The target was a bacterial T9SS type A sorting domain-containing protein.

Target sequence: MRTTIQPSHNTTSIAGIYPNPFNSTTMLELNLAHSGYVQVTIVNVLGREVSRPVASWHQRGTQRLMIDADYLPAGIYFVRVVTGDGFSQVRKILLLP

Starting nanobody, numbered sequentially along the chain: QVQLVESGGGLVQAGGSLRLSCAASGATFIFDAMTWFRQAPGKEREFVAAVDDSSGVTTYLPSVKGRFTISRDNAKNTVYLQMSSLKPEDTAVYYCGGVDIVTSPFPGLVRYWGQGTQVTVSS

A model of the two together, with the target as the first chain:
Amino acid sequence: MRTTIQPSHNTTSIAGIYPNPFNSTTMLELNLAHSGYVQVTIVNVLGREVSRPVASWHQRGTQRLMIDADYLPAGIYFVRVVTGDGFSQVRKILLLP
Amino acid sequence: QVQLVESGGGLVQAGGSLRLSCAASGATFIFDAMTWFRQAPGKEREFVAAVDDSSGVTTYLPSVKGRFTISRDNAKNTVYLQMSSLKPEDTAVYYCGGVDIVTSPFPGLVRYWGQGTQVTVSS
Repeated sequence: MRTTIQPSHNTTSIAGIYPNPFNSTTMLELNLAHSGYVQVTIVNVLGREVSRPVASWHQRGTQRLMIDADYLPAGIYFVRVVTGDGFSQVRKILLLP
Repeated sequence: QVQLVESGGGLVQAGGSLRLSCAASGATFIFDAMTWFRQAPGKEREFVAAVDDSSGVTTYLPSVKGRFTISRDNAKNTVYLQMSSLKPEDTAVYYCGGVDIVTSPFPGLVRYWGQGTQVTVSS
């Protein structure tokens, strides 16, 4: 009898955002389980979107996506990542002067 | 269950100082950021300051930068706002806010609000 083990499956995940804290730009490393639409937004402490650095189709696999915040005041922000396969996650980013 | 309680408000003369405190109870976690907002009569609630949980990164409303200092004590789950060089235009109800991204659906990153404490600055 063969034991059915759930394989280590390919799920979308945020591998990291680095550097963090950062000046002007940082990088989101995203493990994208399925090719599709990726949206990355920057949200302030009021919950308002202040930037949308990524809104396009991406191939599955490791994606390294630049987050340019050069025009934002230094402070605390949040990155929201949404993908077409239903992934939605928030990470805190710290913009230095 | 989670409650934020502000204290330290009052009446103060222009040029004076006050220290606001906000203690969190019922939370078994450290907020990702703690914030202060204020609201004057007839005006919208206004962001004042925020501080992250560990690195000490802060954000200030430009008109208070240099006069107000936000800080936190994670052991007490408490945030402070040291206000100095107070002006009549600083008169408002000051609200403490707590950001928790673990439970957040995403909108309203301030997940918890206090009841507010009144600050009145007389000339």

All structures and outcomes here were predicted by computation, and none was checked by experiment.

D52V, in the binder's CDR2, was predicted to be severely damaging relative to the starting design. Asp52 had formed a salt bridge with the target's Lys92 while resting against Ile76 and Leu94. With valine there, the model could not place the binder reliably. Losing a polar partner for the lysine was a plausible cause.

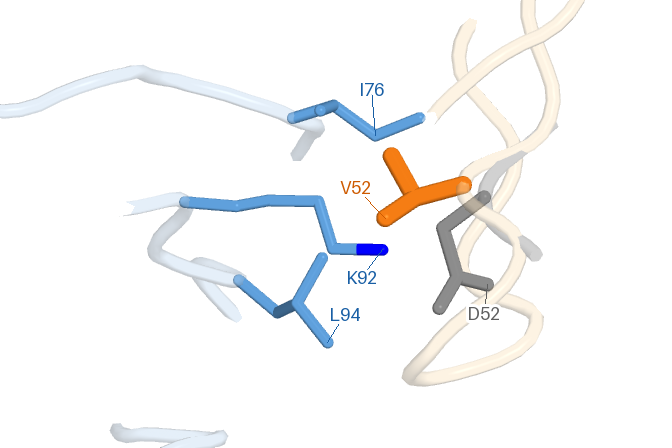
D52V near the target's Ile76, Lys92 and Leu94, with the variant overlaid on the earlier pose, the old side chain gray, the new one orange and target residues blue. Only one of the repeated predictions is pictured each time, with dashes for its possible hydrogen bonds; the text counts only contacts that most of the models share.

D52E also greatly underperformed the starting design in silico and yielded no dependable binding geometry. Glutamate kept the negative charge but carried it one carbon farther out. Charge alone therefore seemed insufficient, and the placement of the carboxylate beside Lys92 probably mattered too.

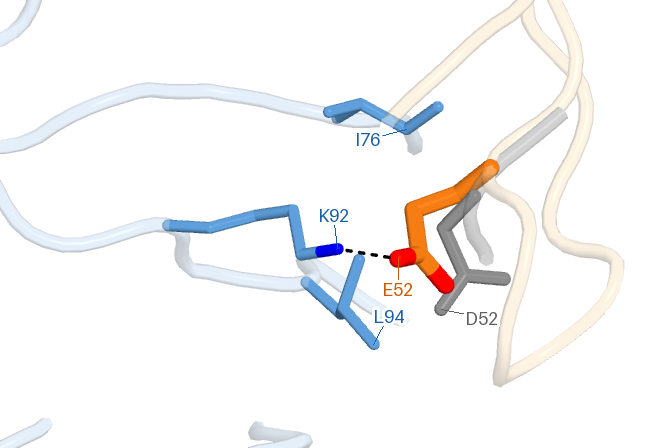
D52E beside Ile76, Lys92 and Leu94 of the target.

A33V, in CDR1, was computed to be favorable and became the current lead. Ala33 had only grazed the target's Ile76, whereas valine settled against both Ile76 and Phe78. Its extra methyl groups likely filled space over these hydrophobic strand residues. The binder's Ile101 also traded a contact with the target's Arg91 for one with Lys92.

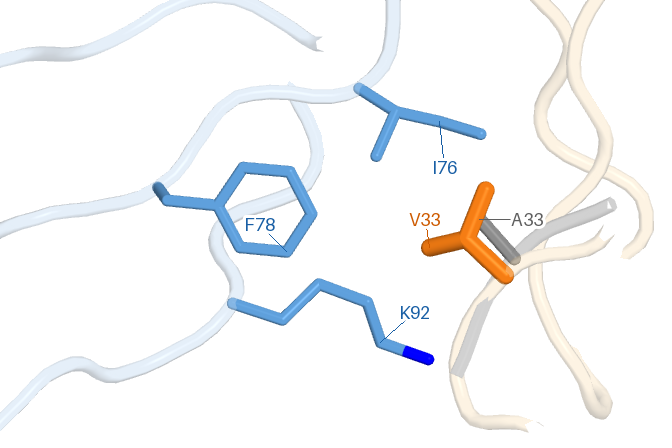
A33V with the target's Ile76, Phe78 and Lys92.

R111F, in CDR3, outperformed the current lead in silico and was carried forward alongside A33V. Arg111 had made no lasting contact, but phenylalanine lay against the target loop at Val45, Leu46 and Gly47, a nonpolar surface that presumably suited the ring. The pose shifted as well. The binder's Thr35 reached Val45, Thr59 replaced Val57 against Gly75, and Asp52 left Leu94. At the target's Lys92, a hydrogen bond from Ser54 replaced a salt bridge from Asp53.

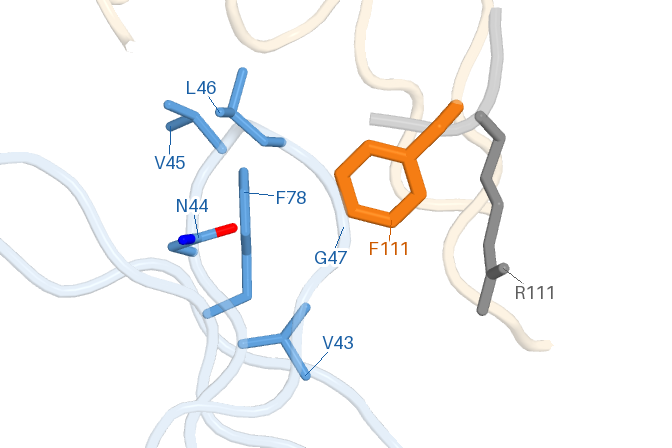
R111F and target residues Val43 to Gly47 and Phe78, with the old binder superimposed on the new pose.

F111T was less likely to bind than the current lead, by the model. Threonine had no persistent hold on the loop that Phe111 had covered, and the accompanying changes reversed: the binder's Thr35, Ser54 and Thr59 lost their new contacts, while Asp52, Asp53 and Val57 regained their old ones. This suggested that the shifted pose depended on a side chain at 111 that could engage the loop.

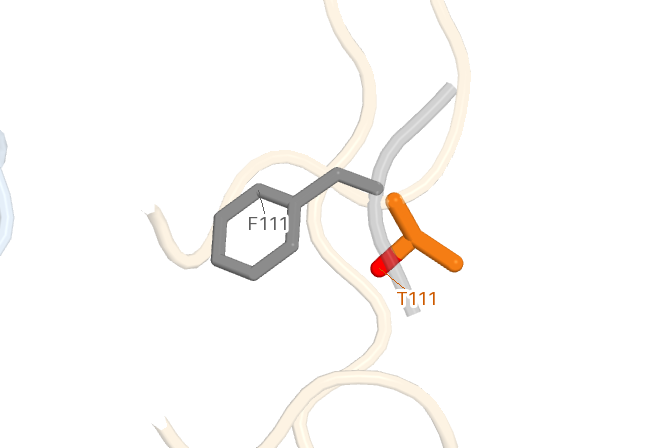
F111T with the old binder superimposed on the new pose and no target residue near enough to draw.

D32Q, in CDR1, was inferior to the current lead by the score. Asp32 had only brushed the target's Lys92, while glutamine hydrogen-bonded to it through both backbone and side chain. The binder's Asp53 recovered its salt bridge, but Ser54 lost its bond to the lysine. The added polar contacts may not have compensated for that loss or for removing a nearby negative charge.

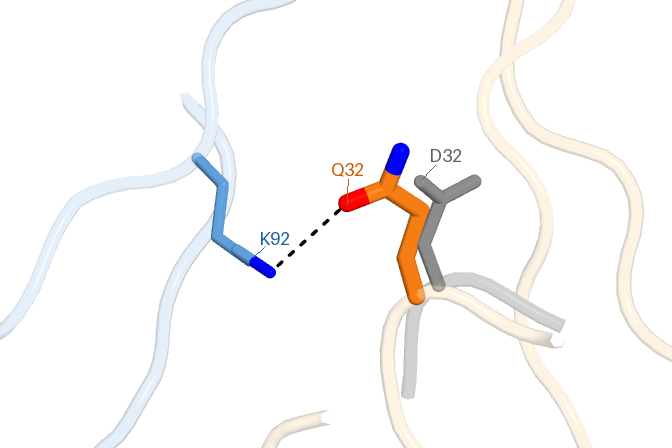
D32Q next to the target's Lys92.

D52Q was computed to be unfavorable. Glutamine stayed against the target's Lys92 and also touched Ile76, but a neutral hydrogen bond replaced the salt bridge, and the binder's Ser54 let go of the lysine. The penalty was milder than for valine or glutamate, although those had been tested in the starting design. Together, the results suggested a need for both the charge and the compact shape of aspartate.

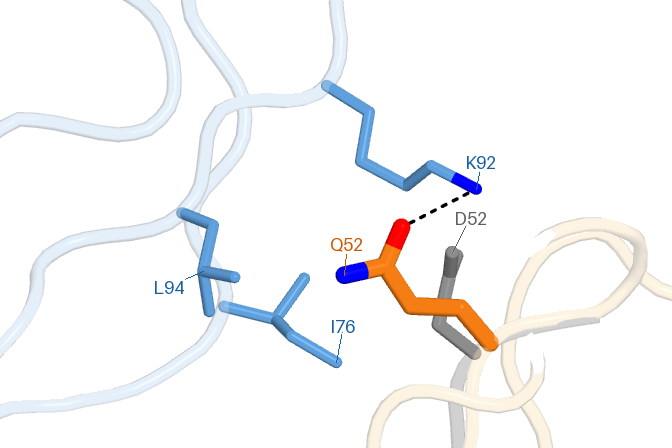
D52Q among the target's Ile76, Lys92 and Leu94.

With V33L, the design became far less likely to bind, by the model. Leucine kept valine's contacts with the target's Ile76 and Phe78 and extended to Val45. However, the binder's Thr35 and Phe111 both lost Val45. The longer side chain apparently crowded its neighbors away from the loop, implying little room beyond valine.

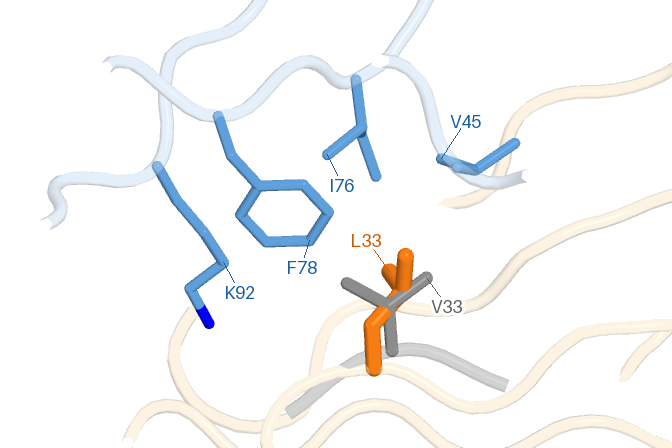
V33L with Val45, Ile76, Phe78 and Lys92 of the target.

D32Y fell far below the current lead in silico. Like aspartate, tyrosine only skimmed the target's Lys92. The binder's Asp52 no longer lay closely against the lysine and Ser54 lost its hydrogen bond, although Asp53 regained a salt bridge and Val33 reached Val45. As with glutamine, replacing Asp32 seemed to disturb the arrangement around Lys92, and the bulky ring offered little in return.

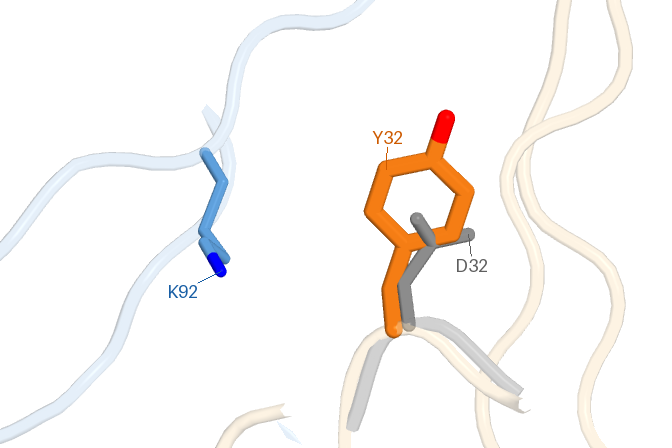
D32Y alongside the target's Lys92.

L109F, in CDR3, was predicted to be strongly damaging. Leu109 had nestled against the target's strand residues Val43, Phe78 and Val90. Phenylalanine kept both valines but lost Phe78. A rigid, flat ring probably could not follow this surface as the branched leucine did, despite being similarly hydrophobic.

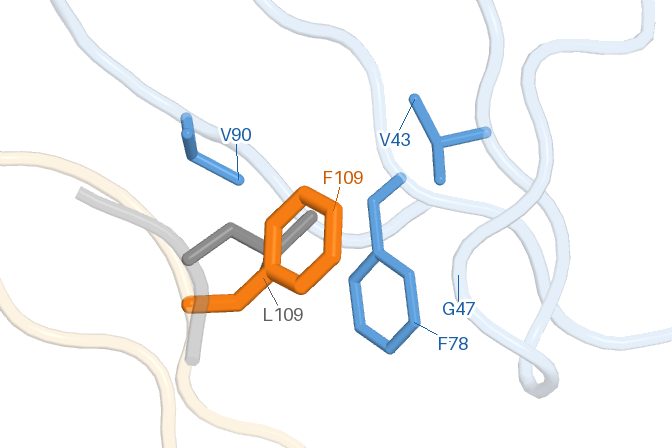
L109F with the target's Val43, Gly47, Phe78 and Val90.

D53T, in CDR2, was predicted to be advantageous and joined A33V and R111F in the current lead. Neither Asp53 in this pose nor the threonine replacing it touched the target consistently, so the contacts did not explain the gain. Removing an unpaired charge next to the binder's Asp52 might have helped the loop hold its shape.

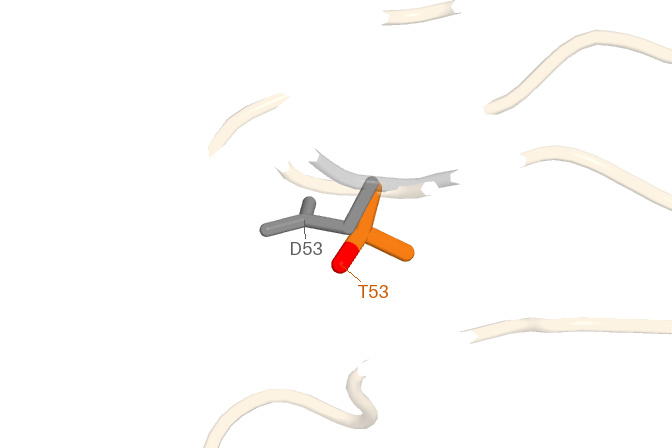
D53T, with no target residue within drawing range.

T59E, also in CDR2, underperformed the new lead in silico. Glutamate preserved threonine's contact with the target's Gly75 and added a hydrogen bond to the backbone of Ile76. The binder's Phe47 gained Leu46 and Asp52 gained Ile76, but Phe111 slipped off Val45. That slip, or the cost of bringing a charge against an uncharged surface, may have outweighed the additions.

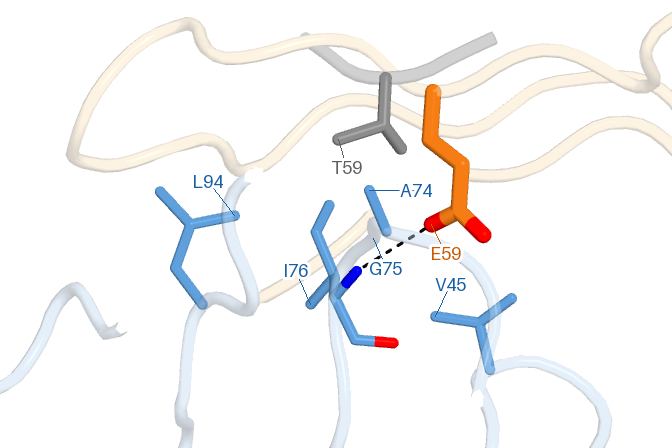
T59E near the target's Val45, Ala74, Gly75, Ile76 and Leu94.

F111Y was inferior by the score. Tyrosine retained the ring's contacts with the target's Val45, Leu46 and Gly47 and added a hydrogen bond to the backbone of Asn44. The binder's Phe47 and Asp52 again picked up Leu46 and Ile76, respectively. With nothing visibly lost, the contacts left the decline unexplained, though stripping water from the hydroxyl could have cost more than its bond returned.

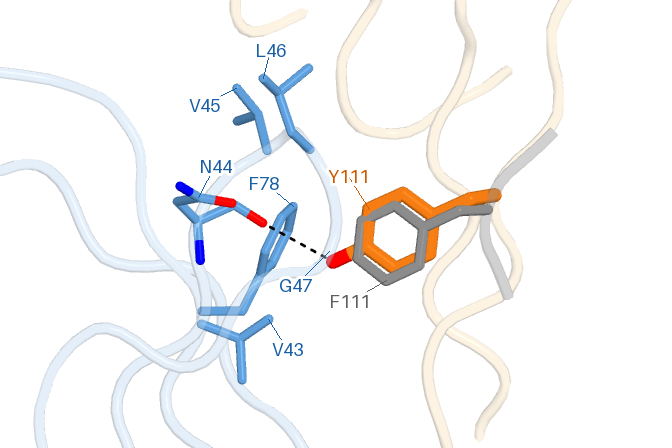
F111Y beside target residues Val43 to Gly47 and Phe78.

For F111L, the computed outcome was unfavorable. Leucine still met the target's Leu46 and Gly47 but fell short of Val45. Taken with arginine, threonine and tyrosine, this suggested that the loop preferred a side chain both broad enough to span it and entirely nonpolar.

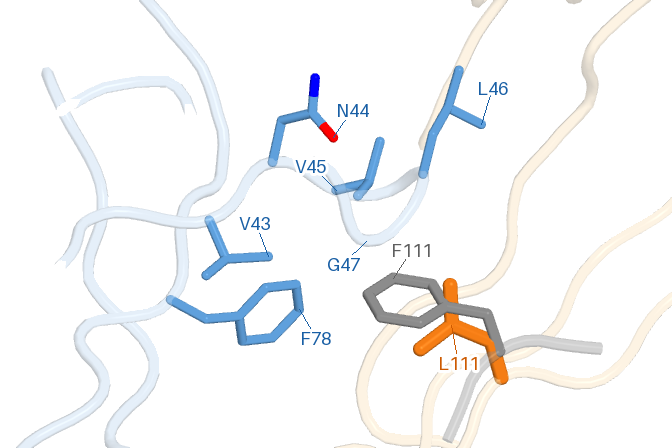
F111L with the target's Val43 to Gly47 loop region and Phe78.

V33N was much less likely to bind than the current lead, by the model. Asparagine gave up valine's contacts with the target's Ile76 and Phe78 and touched Val45 instead, while the binder's Asp52 moved against Ile76. Although close to valine in size, the polar amide was presumably a poor match for this hydrophobic patch.

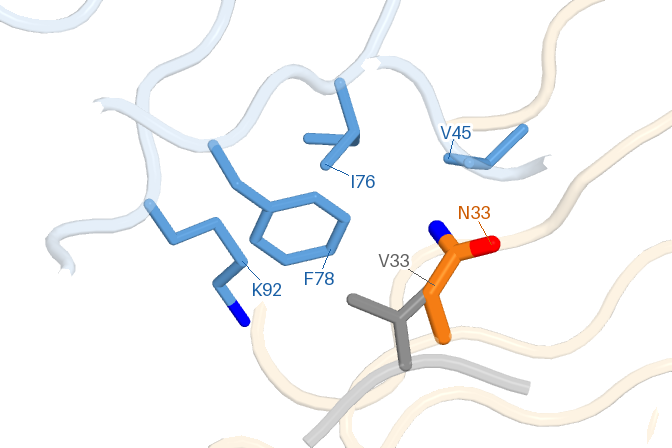
V33N amid the target's Val45, Ile76, Phe78 and Lys92.

A50F, in CDR2, was computed to be highly unfavorable. Ala50 had been at the edge of contact with the target's Ile76, and phenylalanine pressed against Val45, Gly75 and Ile76. In doing so it appeared to displace the binder's framework residue Phe47 from Val45. The space beside the alanine was probably too small for a ring.

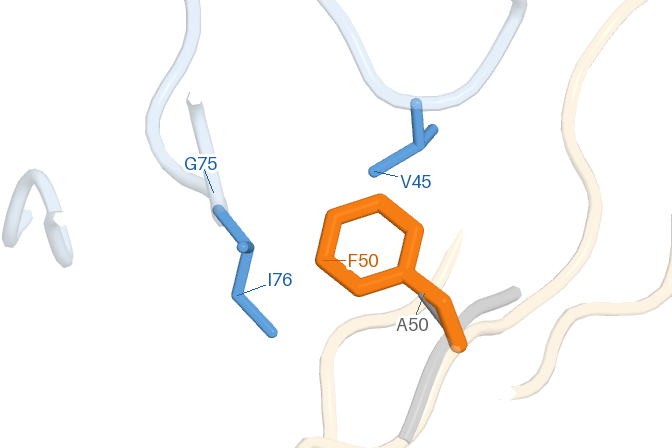
A50F with the target's Val45, Gly75 and Ile76.

S54P, in CDR2, was predicted to be damaging. Serine had hydrogen-bonded to the target's Lys92, whereas proline made no sustained contact. The backbone of the binder's Thr53 bonded to the lysine instead, apparently an inadequate replacement. Proline may also have restricted the shape of the loop.

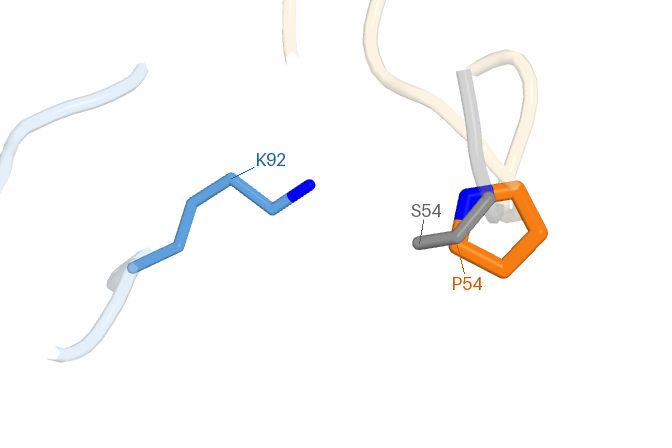
S54P close to the target's Lys92.

The best design overall carried A33V, D53T and R111F. It was far superior to the starting nanobody by the score, and its interface was predicted with confidence.

Final sequence: QVQLVESGGGLVQAGGSLRLSCAASGATFIFDVMTWFRQAPGKEREFVAAVDTSSGVTTYLPSVKGRFTISRDNAKNTVYLQMSSLKPEDTAVYYCGGVDIVTSPFPGLVFYWGQGTQVTVSS

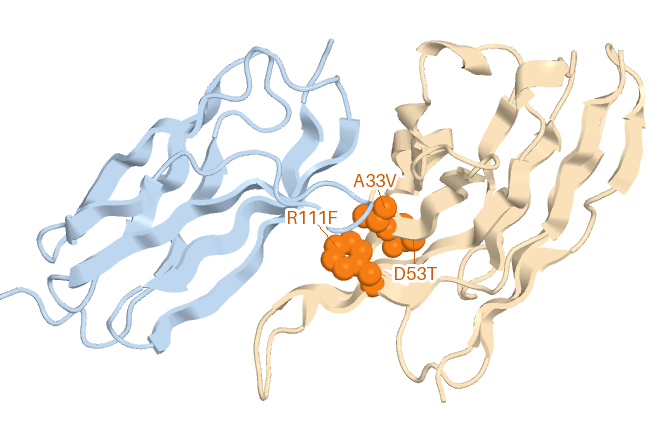
The whole final complex, with the target pale blue, the binder pale orange and the side chains that differ from the start shown as orange spheres.

The predictions favored a closely fitted hydrophobic surface over the target's strands and adjoining loop. On the strands, the binder's Val33 covered Ile76 and Phe78, and Leu109 covered Val43, Phe78 and Val90, supported by Val99 and Ile101. Position 33 called for a small, branched, nonpolar side chain, and 109 preferred leucine to an aromatic ring. The target's Val45 to Gly47 loop was best served by phenylalanine at 111, with the binder's Thr35, Phe37 and Phe47 alongside. The binder's Glu44 also formed a salt bridge with the target's Arg48, which lay near the like-charged Arg45 of the binder, but neither binder position was varied.

The main polar anchor was the target's Lys92. There the model favored aspartate at binder position 52 for the salt bridge, serine at 54 for a hydrogen bond, and aspartate at 32, whose backbone bonded to the lysine in the final design. Neutral threonine was preferred to aspartate at 53.

The predictions argued against extra bulk at binder positions 32, 33, 50 and 109, polar side chains at 33 and 111, and replacing Asp52 even with glutamate. New hydrogen bonds from positions 32, 59 and 111 did not improve the computed outcome, and added contacts were a poor trade whenever they drew a neighboring binder residue away from the target's Val45 or Lys92.